# Nanobody mutations at the interface with ATP synthase subunit delta

The target is ATP synthase subunit delta from Planctomycetota.

Target sequence: MATEYDITSAAAAVYAESLLELAREAGKADEIADELSQLLALGKSHPTFAAMMHSAALDDDARRGILQRMFAGRVNPLVLNLMLVLNDRQRSHIFRQVCAAYQRKLDESAGRTAVYVSTAVALDDAARSRVRDEVRRLTGLDSRFEERIDPSILGGLIVQAGDRLYDYSVRRRLHDLQHRLHETMKESLVGGVSKFVTQG

Starting nanobody, numbered sequentially along the chain: EVQLVESGGGLVQAGGSLRLSCAASGFISSNSITTWYRQAPGKEREWVAAIFGDGVPFYADSVKGRFTISRDNSKNTVYLQMNSLKPEDTAVYYCNVLLFRGRIGLDDYWGQGTQVTVSS

All structures and effects described here come from computational prediction rather than measurement.

## 1. V56->D and I104->H

V56->D with I104->H in the binder, compared with the starting design, produces far looser predicted binding. Originally, V56 in CDR2 rests against target R69, and I104 in CDR3 lies among target E35, Q38, L39 and V75. Both mutations put polar groups in place of hydrocarbon, but no reliable complex emerges and their effects cannot be separated.

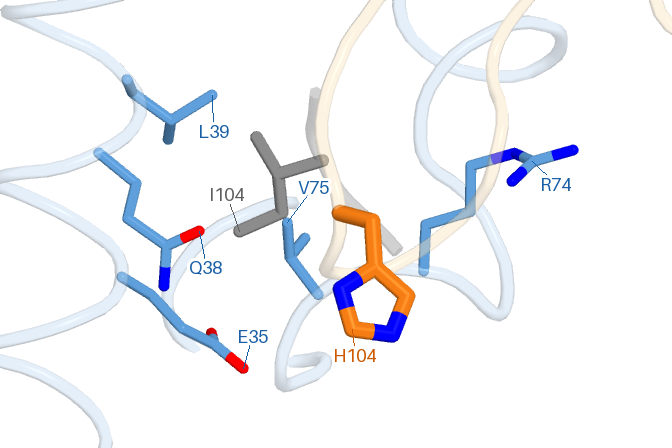
I104->H overlaid on the earlier pose near target E35, Q38, L39 and V75, with the old side chain gray, the new one orange and target residues blue. Throughout, dashed lines are the polar contacts of just the one model drawn; the discussion ignores those that don't recur across predictions.

## 2. N31->Y

Predicted binding under N31->Y is impaired. In CDR1, N31 grazes target R74, whereas tyrosine leans on target R69, and binder F100 gains contact with target F71. These added contacts do not explain the loss.

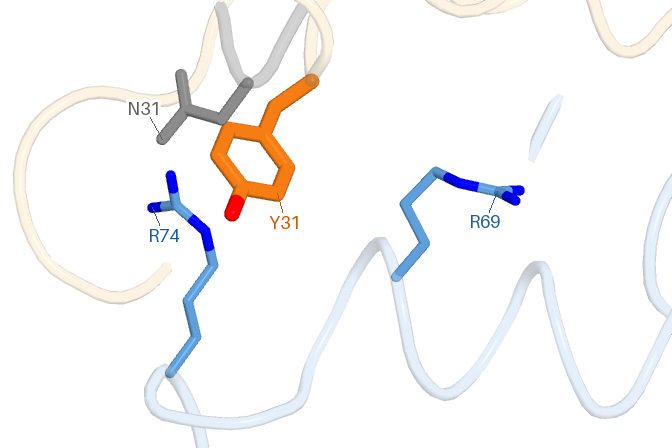
N31->Y with target R69 and R74.

## 3. I33->L

Against the running best, the I33->L variant is predicted to bind tighter, and it is carried forward. This CDR1 position trades packing against target M70 for light contact with target M52 and I66, while binder L106 gains a backbone hydrogen bond to target H46. Leucine's different branching may let the binder settle more comfortably on this hydrophobic patch.

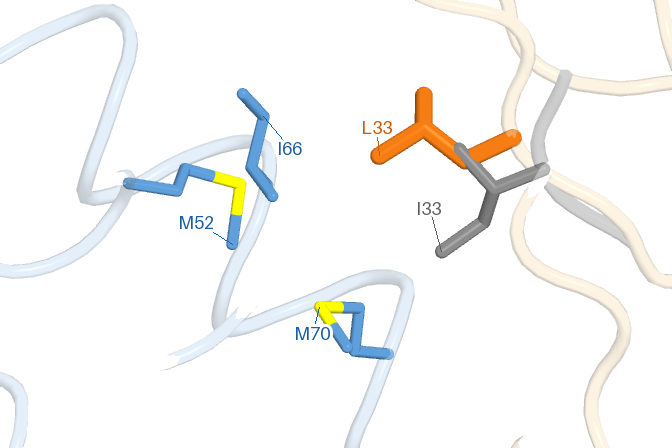
I33->L with target M52, I66 and M70.

## 4. D54->A and L98->I

Combining D54->A and L98->I produces far looser predicted binding than the running best. Alanine cannot form the salt bridge that D54 in CDR2 makes with target R69, while L98 in CDR3 has no steady target contact to lose. The variant cannot be placed reliably, and neither mutation can be singled out.

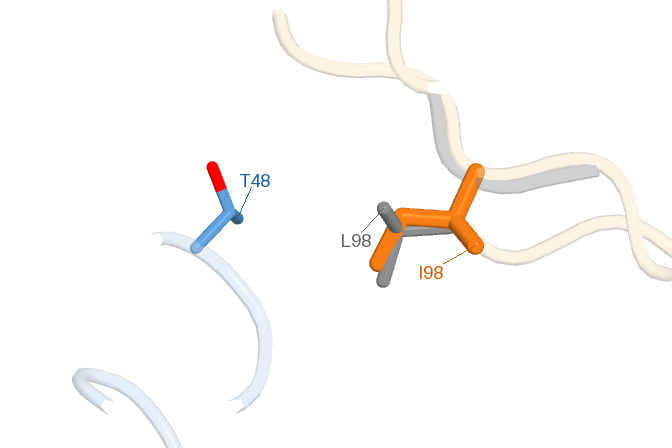
L98->I overlaid on the earlier pose near target T48.

## 5. L33->R

Modelled binding under L33->R is impaired. Arginine brushes target M52 and I66, as leucine does, and also M70, while binder R103 gains packing against target R74. The likely cost is placing a charge among nonpolar side chains with no acidic partner.

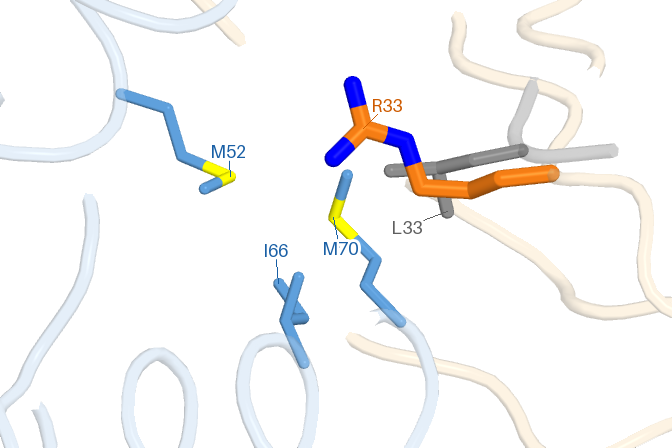
L33->R with target M52, I66 and M70.

## 6. L33->F and D54->W

The variant with L33->F and D54->W is predicted to bind tighter and becomes the running best. Where leucine makes only glancing contacts, F33 sits against target T48, M52 and M70. W54 gives up the salt bridge to target R69 and finds no steady partner.

The pose also shifts. Binder N31 now hydrogen-bonds to the backbone of target R69, and binder T35 contacts and hydrogen-bonds to target T48. Binder Y37, W47 and V56 lose their packing against target T48, L58 and R69, respectively. The larger ring at position 33 plausibly fills the hydrophobic patch better, although the gain belongs to the pair.

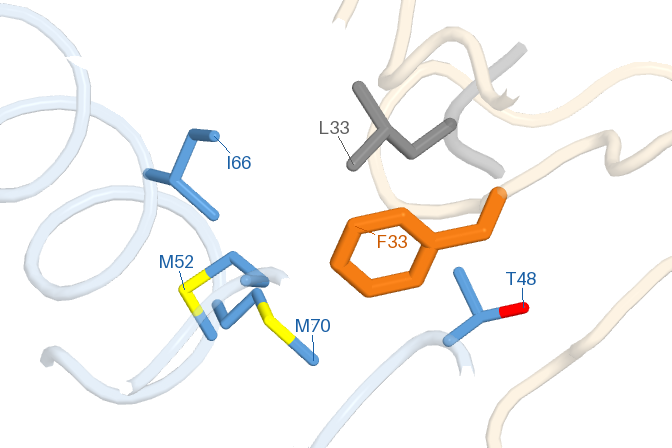
L33->F with target T48, M52, I66 and M70.

## 7. F52->Q and R103->L

Together, F52->Q and R103->L produce far looser predicted binding than the running best. F52 in CDR2 covers target I66, R69 and M70. R103 in CDR3 forms a salt bridge with target E35, lies along target R74 and hydrogen-bonds to it. Removing both the ring and the charge leaves no dependable pose, and either loss could be responsible.

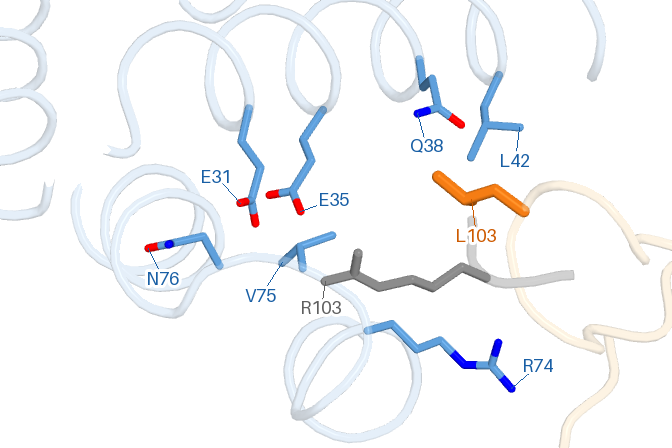
R103->L overlaid on the earlier pose near target E35, Q38, R74 and V75.

## 8. R103->S

Predicted binding under R103->S is severely impaired. Serine loses the salt bridge to target E35 and only skims target R74. The backbone hydrogen bonds from binder G102 to target R74 and from binder L106 to target H46 also disappear. Arginine's reach and charge, both absent from serine and leucine, appear to hold CDR3 in place.

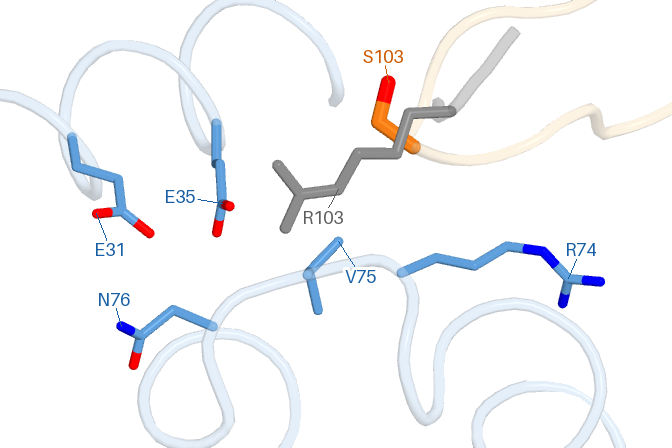
R103->S with target E35, R74 and V75.

## 9. F52->Y

The F52->Y variant and the running best are predicted to bind about equally, so F52 stays. Tyrosine covers the same target residues, I66, R69 and M70, suggesting that the ring does the work and the hydroxyl is merely tolerated.

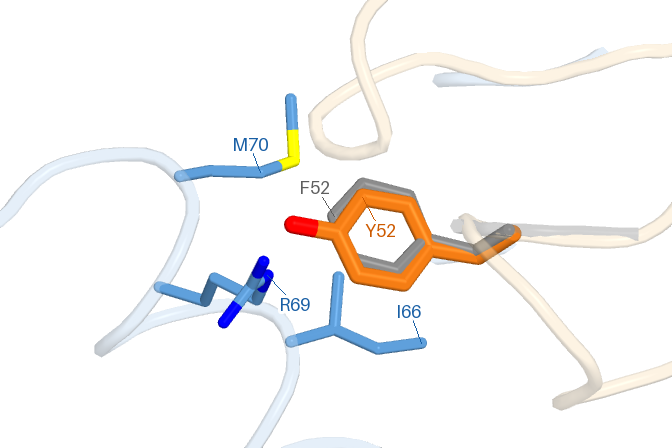
F52->Y with target I66, R69 and M70.

## 10. V56->S

V56->S in the binder produces far looser predicted binding than the running best. Valine lightly touches target L58, A62 and I66, whereas serine grazes target R69 in a shifted pose. Binder F33 moves from target T48 to F49, and the hydrogen bonds of binder N31 and T35 are lost, though binder Y37 and W47 gain packing. As aspartate here also accompanies a large loss, a nonpolar side chain may help seat CDR2.

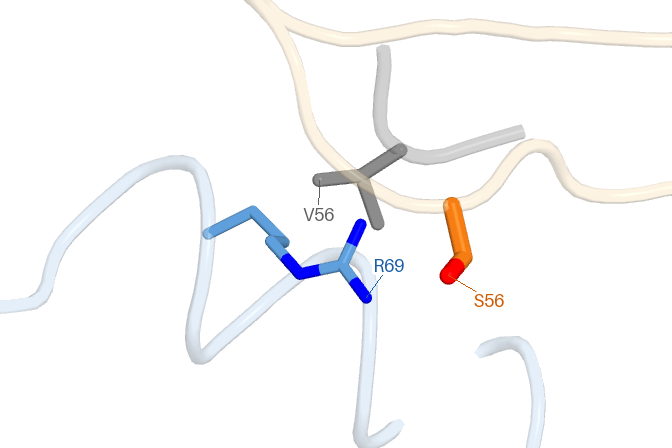
V56->S near target R69, with the old binder overlaid on the new pose.

## 11. D108->S

Predicted binding under D108->S is essentially preserved, and the running best is unchanged. The hydrogen bond from this CDR3 aspartate to target H46 gives way to a faint contact, so it probably contributes little.

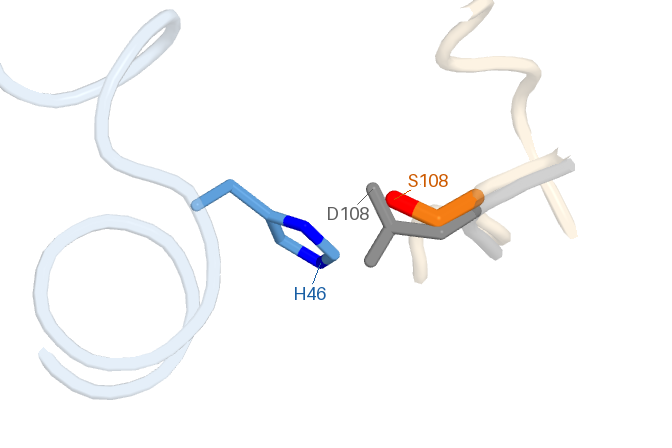
D108->S with target H46.

## 12. F58->E

Against the running best, the F58->E variant is predicted to bind far more weakly. F58 in CDR2 nestles among target T48, A51, M52 and L58. Glutamate yields no reliable complex, probably because a carboxylate is poorly suited to this largely nonpolar surface.

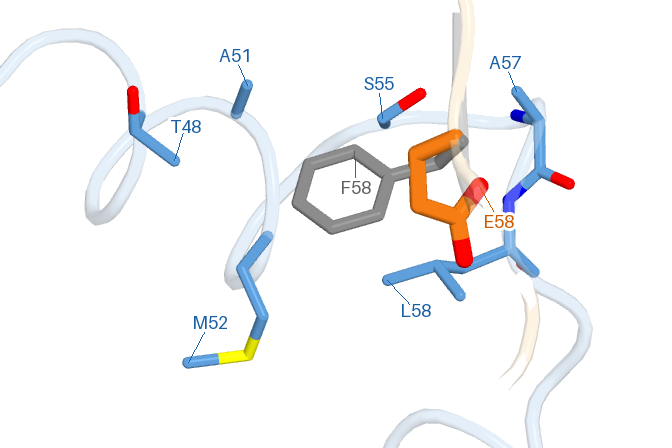
F58->E overlaid on the earlier pose near target T48, A51, M52 and L58.

## 13. W54->D and P57->T

W54->D with P57->T produces predicted binding roughly equivalent to the running best, and neither is retained. In CDR2, neither residue at position 54 holds a steady target contact, and threonine brushes target L58 as proline does. Binder V56 gains packing against target A62. The restored aspartate does not recover its salt bridge, which suggests that F33 matters more than W54 in design 6.

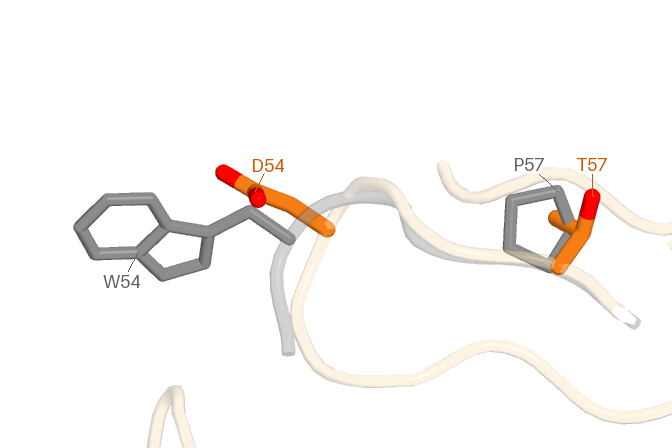
W54->D and P57->T, with no target residue close enough to be drawn.

## 14. P57->T and F58->Y

Modelled binding under P57->T and F58->Y is severely impaired. T57 loses proline's light contact with target L58, and Y58 lies against target A62 and I66 instead of T48, A51, M52 and L58. Binder F33 leaves target M70 and the hydrogen bonds of binder N31 and T35 vanish, although binder I104 gains target L39. Since T57 is tolerated in design 13, the added hydroxyl is the likelier cause, but it is not tested alone.

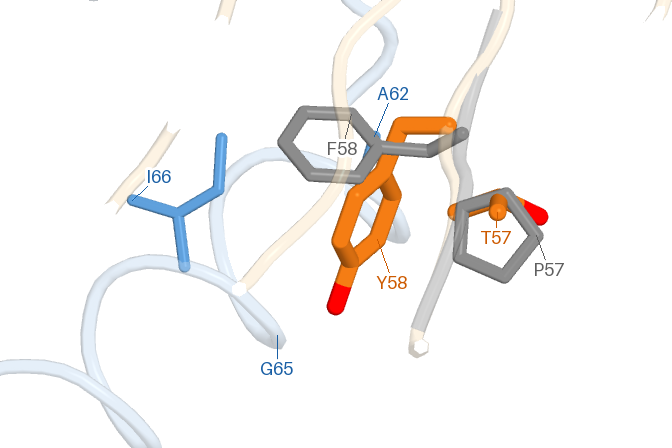
P57->T and F58->Y near target A62, G65 and I66, with the old binder overlaid on the new pose.

## 15. S30->W

The S30->W variant is predicted to bind far more weakly than the running best. In CDR1, the backbone hydrogen bond from S30 to target R69 is replaced by packing against that arginine. Binder Y37 loses contact with target P47, and binder L106 loses its backbone hydrogen bond to target H46. The bulky indole may nudge the whole binder out of register.

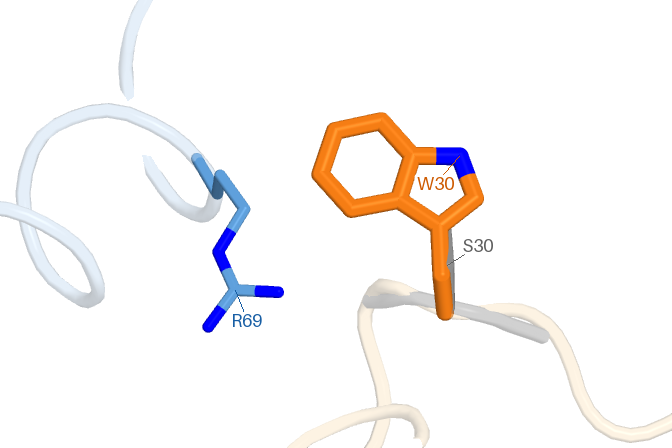
S30->W with target R69.

## What the predictions favor

The overall best is design 6, which differs from the start by I33->F and D54->W. Its predicted binding is far stronger than that of the starting design, with moderate confidence in the modelled interface.

Final sequence: EVQLVESGGGLVQAGGSLRLSCAASGFISSNSFTTWYRQAPGKEREWVAAIFGWGVPFYADSVKGRFTISRDNSKNTVYLQMNSLKPEDTAVYYCNVLLFRGRIGLDDYWGQGTQVTVSS

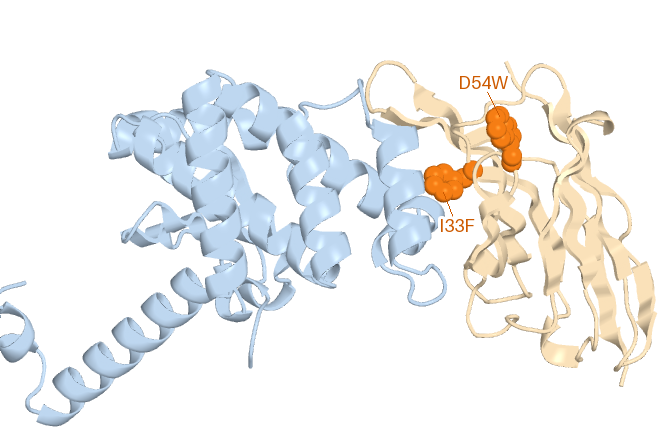
The final complex, with the target pale blue, the binder pale orange and the side chains that differ from the start as orange spheres.

The predictions favor aromatic coverage of the target's hydrophobic surface: binder F33 against T48, M52 and M70, phenylalanine or tyrosine at binder position 52 against I66, R69 and M70, and binder F58 against T48, A51, M52 and L58. Binder position 56 appears to need a nonpolar side chain such as valine.

In CDR3, the models favor R103, which links target E35 and R74. The neighboring hydrophobic residues F100, I104 and L106 also contact the target, though none is varied alone. Small polar residues at binder positions 30 and 31 support hydrogen bonds to target R69, while positions 54, 57 and 108 seem more permissive.

The changes to avoid in the binder, according to these predictions, are charge at 33 or 58, polar groups at 56, bulky rings at 30 or 31, loss of arginine at 103 and, probably, tyrosine at 58.